The target is the Rieske iron-sulfur subunit of the cytochrome bc1 complex, a component of electron transport. The site we are looking at spans a helix, short strands and neighboring loops, and the binder is an antibody Fv.

Target sequence: METVPTGSPTARRRTVLRGAALASVAGTGLAACSTDGDGGKTPATPTAPVDLGAETEVPKGGAKLYRDANVVVSRSEDGALKAFSTICTHAGCALNKLSGTTLTCPCHGSEFDARTGKVLQAPATEPLHTLSVEAKDGRIVAGPKA

Starting antibody: VH: EVQLQESGPSLVKPSQTLSLTCSVTGDSVTSRQWSWIRKFPGNKLEYMGYIFGSGITEYHPSLKSRISITRDTSKNQHYLQLSSVTTEDTATYYCANDMLDYWGEGTLVTVSA VL: DIVLTQSPATLSVTPGDSVSLSCRASQSVEDFLHWYQQKSHESPRLLIKYASERASGIPSRFSGSGSGTDFTLSINSVETEDFGMYFCQQDYTKVYTFGGGTKLEIK

Predicted complex (target, then binder):
């Protein structure tokens, strides 16, 4: 299906720094789900925990797009973090634009709310896949839900 | 590999409609966003607008009353129409893909009486 | 519209010099800022995407930096094939805009 390249934008392009307290997040994105052929589905939802960087980069009421990991992280006004896969639910394109809290798909123009994952504009009809997220030692770690 | 090629008239009279075609090979006009950009004399670029693979369009506000971007999915082409042209619309017109990493060769359109 | 202001308008250098080209946005575009080169008689070529990521096939002498409103394209040891126009472009909002360009020319 969709893949996350490990030796590509996510490997070491993200600050793959792991806090000692979060040592369990040694895995950066998985390389498993793609071929090197032109038909490969390079963008994929993370299948393992990913260290996304400093939590100060996601302010209250804001959001940040992590293109290499295919993740968006938002923070509510009360400080709670949420994370979603940025693989568009319409046709599997990577969402590559975030303006404020609105994500836009470059393929067909679907839009999503980074705070909730909900569809704001067709043709997508299903919300973004929800991910787990936590802050530890000032770092954001996101990954599949348990 | 994606290739794009502009075609259309090189000379258009004031008040007429400029019509250009972008032919796409190596990708589908329904798969992603496609763009029109123009370069004026004096090396200024203007992003005119774009069409998504769904057919949804976005246009630069200064052009919104005169521009139309459309497509023909069976021919794998998209089109630019710019109405009521003046000499200030003289430019080289380019089509490009969504990431602007593939561009057509460009076509010079002169607007002159 | 987000206005992108490039400076200088013209930069005259000798091959081997290192140079920096500036792009300033009228409001934050975060990292949604891209750089293009256009040589005489050619179509534009993508150099840098998302402020700092080199596009495929772009030599390492090109690098980009910045975020928010202030961005820099650096060319380390300019080569003769580097002369031409350089443009920044933002796609942060739905209305995409280009900067006015910097002409890099031989001294």
């Amino acid at each position: 299906m969709e893949t996350v390249p490990t030796g590509s934008p996510t490997a070491r392009r993200r600050t793959v720094l792991r806090g000692a307290a979060l040592a369990s997040v040694a895995g950066t994105g998985l390389a498993a789900c793609s071929t090197d052929g032109d038909g490969g589905k390079t963008p994929a939802t993370p299948t393992a925990p990913v260290d996304l960087g400093a939590e100060t980069e996601v302010p209250k009421g804001g959001a940040k797009l992590y293109r290499d990991a295919n993740v968006v992280v938002s923070r509510s006004e009360d400080g709670a973090l949420k994370a979603f896969s940025t693989i568009c639910t319409h046709a599997g394109c990577a969402l590559n634009k975030l303006s404020g809290t609105t994500l836009t798909c470059p393929c067909h123009g679907s839009e999503f709310d980074a705070r909730t994952g909900k569809v704001l504009q067709a043709p997508a009809t299903e919300p973004l896949h929800t991910l787990s997220v936590e802050a530890k030692d000032g770092r954001i770690v996101a990954g599949p839900k348990a | 590999e994606v290739q794009l090629q502009e075609s259309g008239p090189s000379l258009v009279k004031p008040s007429q409609t400029l019509s250009l075609t972008c032919s796409v090979t190596g990708d589908s006009v329904t798969s992603r966003q496609w763009s029109w950009i123009r370069k004026f004399p004096g090396n200024k670029l203007e992003y005119m607008g774009y069409i998504f693979g769904s057919g949804i369009t976005e246009y630069h506000p200064s052009l919104k009353s005169r521009i139309s971007i459309t497509r023909d999915t069976s021919k794998n082409q998209h089109y630019l129409q710019l109405s009521s042209v003046t000499t200030e619309d003289t430019a080289t017109y380019y089509c490009a893909n969504d990431m602007l990493d593939y561009w057509g060769e460009g076509t010079l359109v002169t607007v002159s009486a | 519209d987000i206005v992108l202001t490039q400076s200088p308008a013209t930069l005259s250098v000798t091959p081997g010099d290192s140079v920096s080209l500036s792009c300033r946005a009228s409001q934050s575009v975060e990292d949604f800022l891209h750089w293009y080169q256009q040589k005489s008689h050619e179509s534009p070529r993508l150099l840098i995407k998302y402020a700092s990521e080199r596009a495929s096939g772009i030599p390492s002498r090109f690098s980009g930096s910045g975020s928010g409103t202030d961005f820099t394209l650096s060319i380390n040891s300019v080569e003769t094939e580097d002369f031409g126009m350089y443009f920044c472009q933002q796609d942060y909002t739905k209305v995409y805009t280009f900067g006015g360009g910097t002409k890099l020319e031989i001294k």

Residues are numbered sequentially along each chain. All structures and binding outcomes here are computational estimates, and none has been measured.

At the start, the heavy chain meets the target loop around Pro106, Cys107 and His108, while the light chain reaches target Arg67, Lys97 through Gly100, and Glu111. We compare each variant with the template, the best design so far.

## Light F32W

We begin in CDR-L1, where light Phe32 rests against target Lys97 and Leu98. With F32W, computed binding goes down sharply. The tryptophan adds contacts with target Leu65, Arg67 and Asn96 and hydrogen-bonds to the Leu98 backbone. But the antibody shifts, and light Tyr92 loses its packing against target Ser99 and its bond to Gly100. The larger ring probably disturbs the surrounding fit.

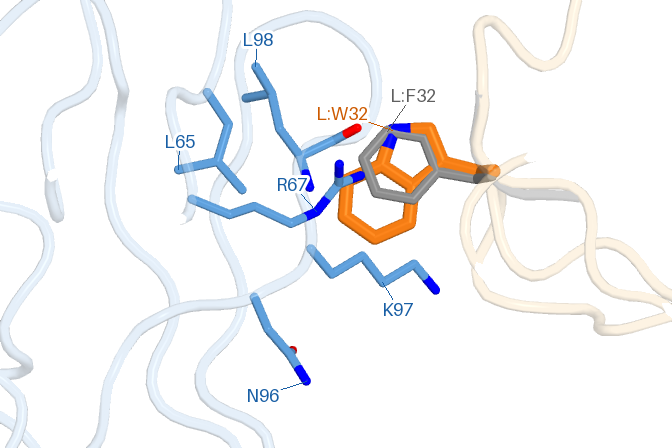
Light F32W, old side chain gray and new orange, with target Leu65, Arg67 and Asn96 through Leu98 in blue. Only one of the repeated predictions is pictured each time, with dashes for its possible hydrogen bonds; some don't hold up in repeat predictions, and the text doesn't count them.

## Heavy I56R

Heavy Ile56, in CDR-H2, only grazes target His108, Gln121 and Ala122. Predicted binding is improved by I56R, which gives us a new template. The arginine hydrogen-bonds to the target's Gly109 backbone, forms a salt bridge with Glu111 and lies against Gln121. Its long, charged side chain apparently engages polar groups that isoleucine cannot.

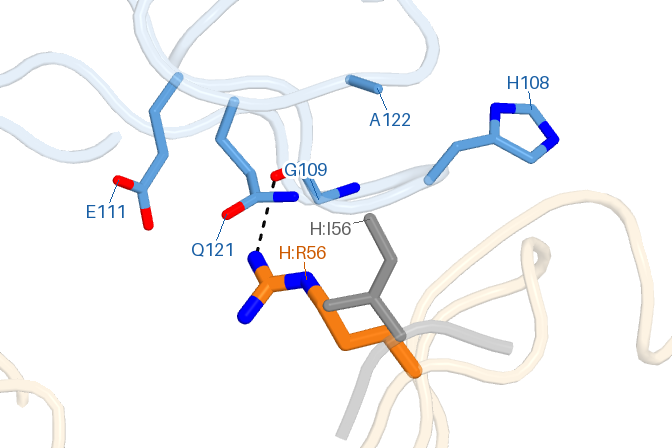
Heavy I56R with target His108, Gly109, Glu111, Gln121 and Ala122.

## Heavy Y102K, light S52E

Heavy Tyr102, in CDR-H3, touches target Asp36, while light Ser52, in CDR-L2, has no consistent partner. Replacing both leaves predicted binding essentially unchanged, and the template stays. Neither new residue engages the target steadily, suggesting that the tyrosine's contact matters little.

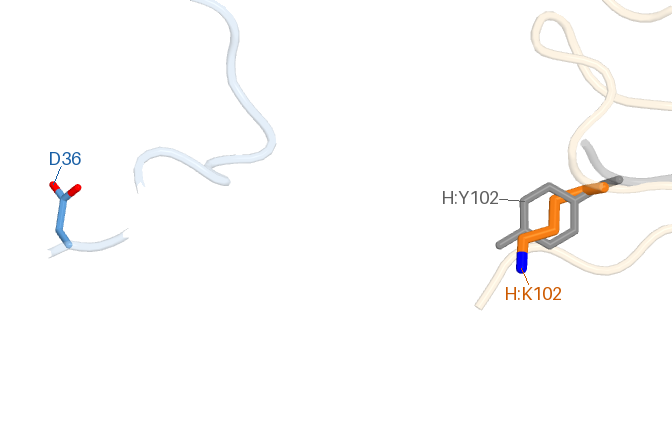
Heavy Y102K with target Asp36.

## Heavy S54E, light K94R

Heavy Ser54, in CDR-H2, sits against target His108 and hydrogen-bonds to its backbone. Light Lys94, in CDR-L3, forms a salt bridge with target Glu111. With both replaced, predicted binding is greatly reduced. No reliable pose emerges, so we cannot inspect new contacts. Glutamate may suit the serine's space poorly, but either replacement could be responsible.

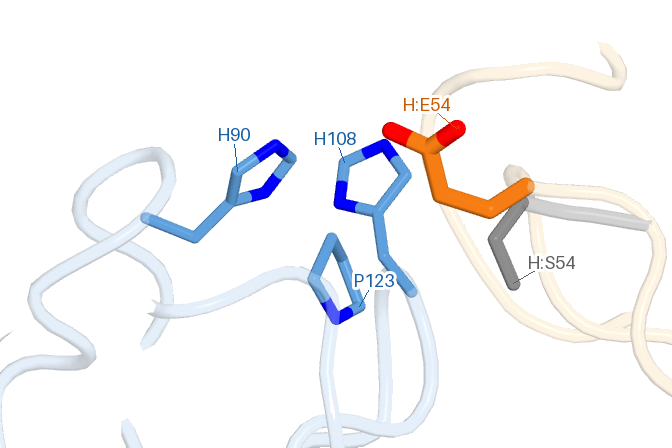
Heavy S54E laid onto the template's pose, with target His90, His108 and Pro123.

## Heavy G53H, light D91W

Heavy Gly53, in CDR-H2, bonds backbone to backbone with target Cys107, and light Asp91, in CDR-L3, pairs with the charge of target Lys97. Computed binding goes far down with these replacements, and the antibody cannot be placed with confidence. Both add bulk and one removes a salt bridge, so there are several plausible causes.

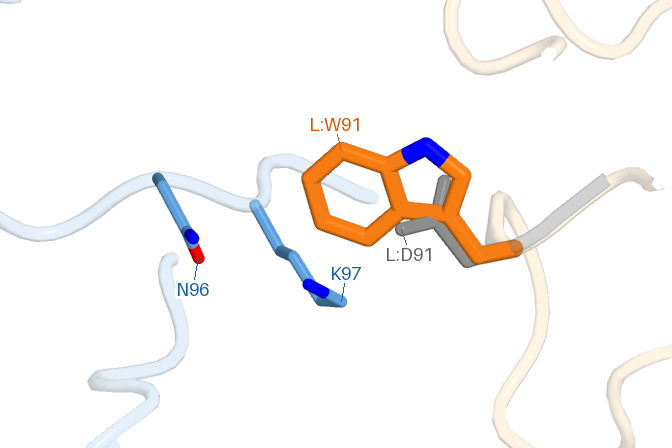
Light D91W laid onto the template's pose, with target Asn96 and Lys97.

## Heavy D98M

In CDR-H3, heavy Asp98 brushes target Thr35 and Pro106. D98M reduces predicted binding severely, leaving no dependable pose. Such faint contacts do not explain the loss, though the longer side chain might disturb its own loop.

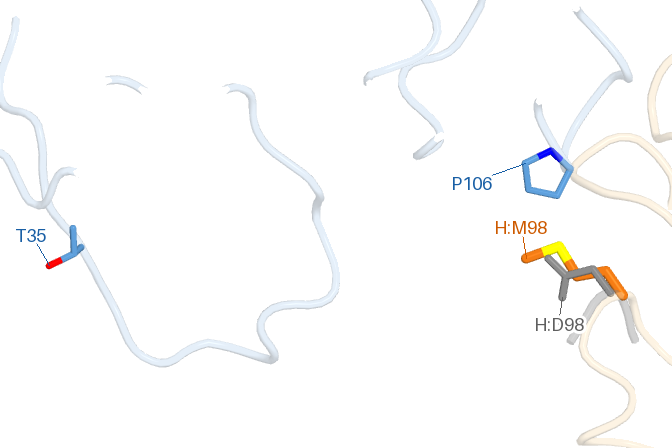
Heavy D98M with target Thr35 and Pro106.

## Heavy Q33M, light F32N

This variant replaces heavy Gln33 in CDR-H1, whose backbone bonds to that of target Pro106, and light Phe32, the ring against target Lys97 and Leu98. Computed binding goes up, and both replacements join the template.

Heavy Met33 keeps the backbone bond, and light Asn32 hydrogen-bonds to the target's Leu98 backbone. As the pose shifts, light Glu30 gains a bond to target Gly100, and light Tyr50 bonds to target Asn96. Salt bridges are lost from heavy Arg56 to target Glu111 and from light Glu53 to target Arg67. The new hydrogen bonds may outweigh them, though we cannot credit either replacement alone.

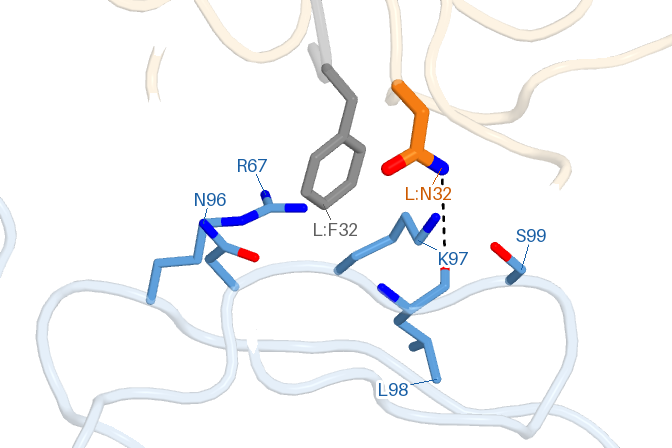
Light F32N with target Arg67 and Asn96 through Ser99.

## Heavy S54D

Now heavy Ser54, hydrogen-bonded to the target's His108 backbone, is replaced by itself. Predicted binding is reduced. Aspartate still touches that histidine but loses the bond, and heavy Phe52 comes off target Pro106, although heavy Arg56 gains backbone bonds. The position seems to prefer serine's small, neutral hydroxyl to a carboxylate.

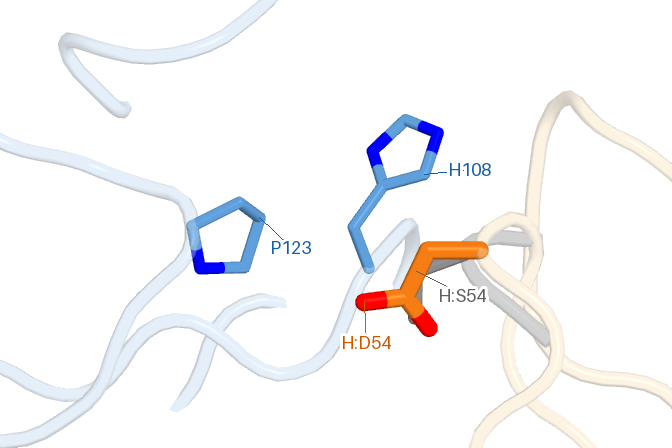
Heavy S54D with target His108 and Pro123.

## Light N32W

Light Asn32 bonds to the backbone of target Leu98. With tryptophan there, computed binding goes down steeply. The ring keeps that bond and spreads toward target Leu65 and Arg67, but light Glu30 and Tyr50 lose their bonds to target Gly100 and Asn96. In both templates, then, tryptophan appears to gain contacts at its neighbors' expense.

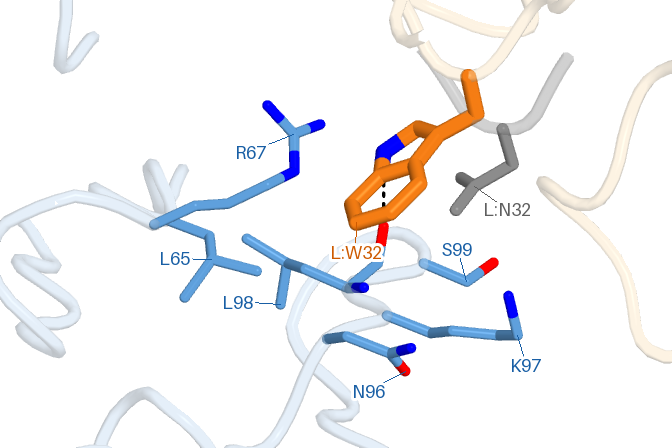
Light N32W with target Leu65, Arg67 and Asn96 through Ser99.

## Heavy M99D, light T93D

Heavy Met99, in CDR-H3, skims target Asn96, and light Thr93, in CDR-L3, just reaches target Lys97. When both become aspartate, predicted binding is about unchanged, so neither is kept. Light Asp93 makes a backbone hydrogen bond with target Lys97, while heavy Asp99 has no lasting contact. The effects may be small, or may cancel.

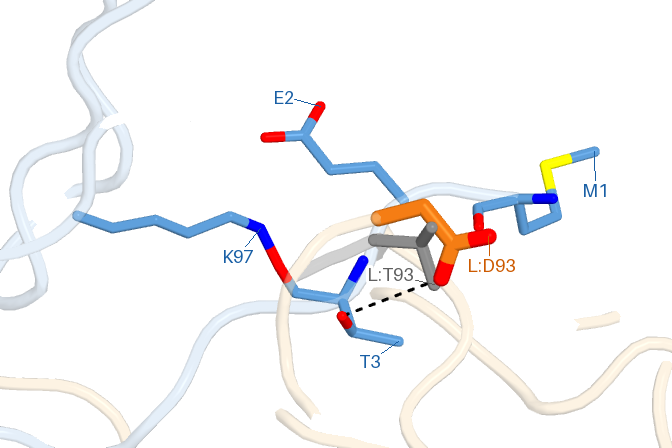
Light T93D with target Met1, Glu2, Thr3 and Lys97.

## Heavy E58Y and D98T, light T93D

Heavy Glu58, in CDR-H2, has no regular target partner. Heavy Asp98 lightly touches target Pro106, as light Thr93 does target Lys97. Together these replacements improve predicted binding, and all three are carried forward.

Light Asp93 again makes its backbone bond with target Lys97, while neither new heavy residue holds a contact. In the shifted pose, heavy Ser54 meets target Pro123, heavy Arg56 bonds to the target's Ala122 backbone, and light Tyr50 settles against target Asn96. The benefit may therefore be indirect, and its source is not isolated.

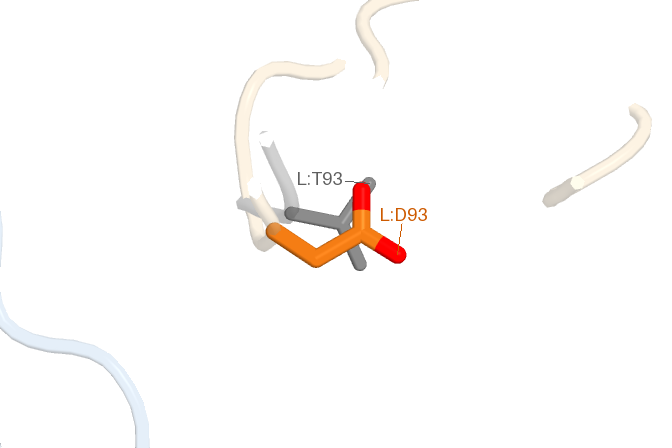
Light T93D, with no target residue near enough to draw.

## Heavy S28G and S54N, light D93G

Heavy Ser28, in CDR-H1, lacks a stable contact, heavy Ser54 touches target His108 and Pro123, and light Asp93 bonds with target Lys97. Computed binding goes down for this combination. Heavy Asn54 and light Gly93 preserve their positions' hydrogen bonds, and heavy Gly28 stays unengaged. However, the packing against target Pro123 disappears, as does the bond from light Tyr92 to target Ser99. A poorer asparagine fit or added glycine flexibility could be the cause.

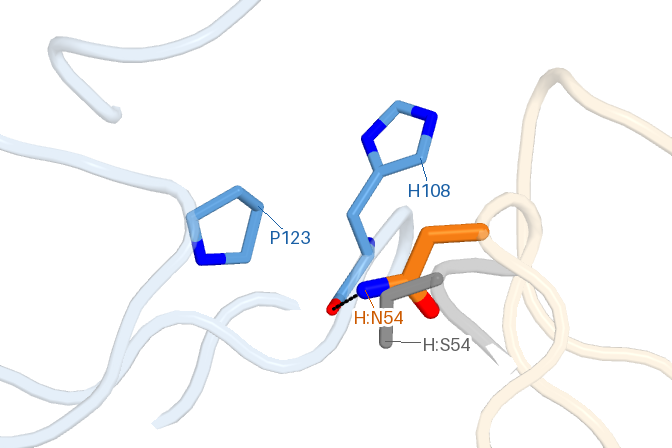
Heavy S54N with target His108 and Pro123.

## Heavy L100Y, light D93N

Heavy Leu100, in CDR-H3, makes no sustained contact, and light Asp93 has its backbone bond with target Lys97. Predicted binding is effectively unchanged by this pair, and the template stands. The tyrosine finds no partner and the asparagine keeps the bond, which apparently needs no negative charge.

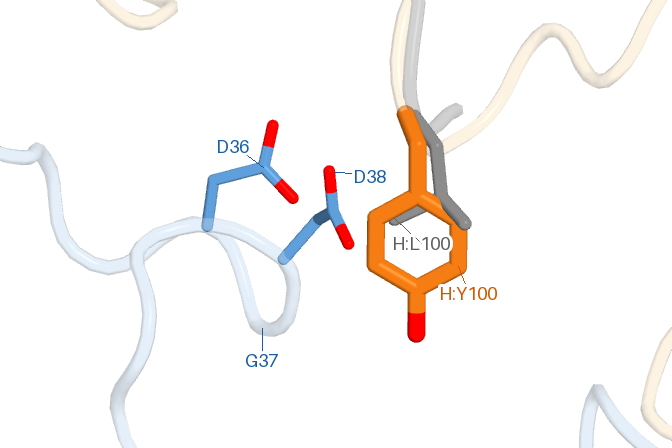
Heavy L100Y with target Asp36, Gly37 and Asp38.

## Heavy R32P, light D93N

Here the same light replacement, beside target Lys97, accompanies proline at heavy Arg32, a CDR-H1 residue lying against target Cys107. Predicted binding is reduced. Light Asn93 retains its bond, but the proline only grazes target Pro106 and Cys107. Since the previous variant tolerates light D93N, proline is the likelier cause, through lost packing or a constrained backbone.

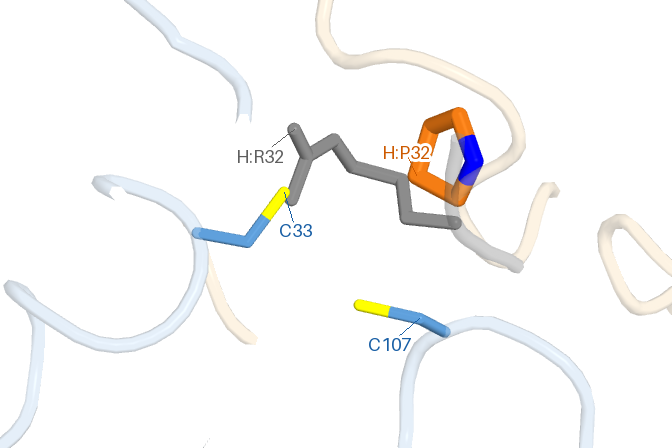
Heavy R32P with target Cys33 and Cys107.

## Heavy D27S, S31Q and G53D

In CDR-H1, heavy Asp27 touches target Met1, and heavy Ser31 brushes target Cys93, Cys107 and His108. Heavy Gly53 bonds to the target's Cys107 backbone. With all three replaced, computed binding goes down a long way. Neither new CDR-H1 residue holds a contact, heavy Asp53 loses the backbone bond, and heavy Thr30 loses its bond with target His108. A side chain at heavy position 53 may prevent close approach, though the other replacements could contribute.

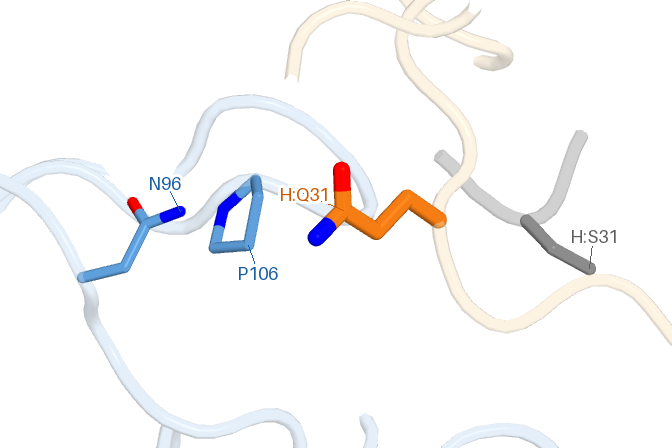
Heavy S31Q with target Asn96 and Pro106.

## The resulting design

The best design carries heavy Q33M, I56R, E58Y and D98T with light F32N and T93D. Its predicted binding is greatly improved over the start, and its interface is modelled with confidence.

Its sequence: VH: EVQLQESGPSLVKPSQTLSLTCSVTGDSVTSRMWSWIRKFPGNKLEYMGYIFGSGRTYYHPSLKSRISITRDTSKNQHYLQLSSVTTEDTATYYCANTMLDYWGEGTLVTVSA VL: DIVLTQSPATLSVTPGDSVSLSCRASQSVEDNLHWYQQKSHESPRLLIKYASERASGIPSRFSGSGSGTDFTLSINSVETEDFGMYFCQQDYDKVYTFGGGTKLEIK

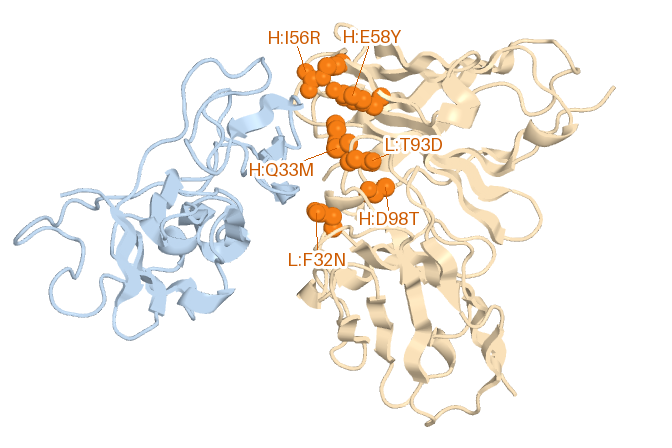
The whole complex, target pale blue and antibody pale orange, with side chains that differ from the start as orange spheres.

So what does this target want? The predictions favor close backbone pairing between target Pro106 through His108 and heavy positions 30, 33 and 53, supported by packing from heavy Arg32 and Phe52. In CDR-H2 they favor glycine at 53, a small hydroxyl at 54 and arginine's polar reach at 56.

On the light chain, they favor hydrogen-bonding partners for target Asn96 through Gly100: Glu30, a compact Asn32, Tyr50, and positions 91 to 93 and 96 of CDR-L3. Light Asp31 and Lys94 supply opposite charges for target Arg67 and Glu111.

The clearest things to avoid are tryptophan at light 32, aspartate at heavy 54 and methionine at heavy 98. Combined variants also caution against bulk at heavy 53 or light 91, and proline at heavy 32. Above all, the predictions favor side chains that fit the surrounding hydrogen-bond network over those that simply touch more of the target.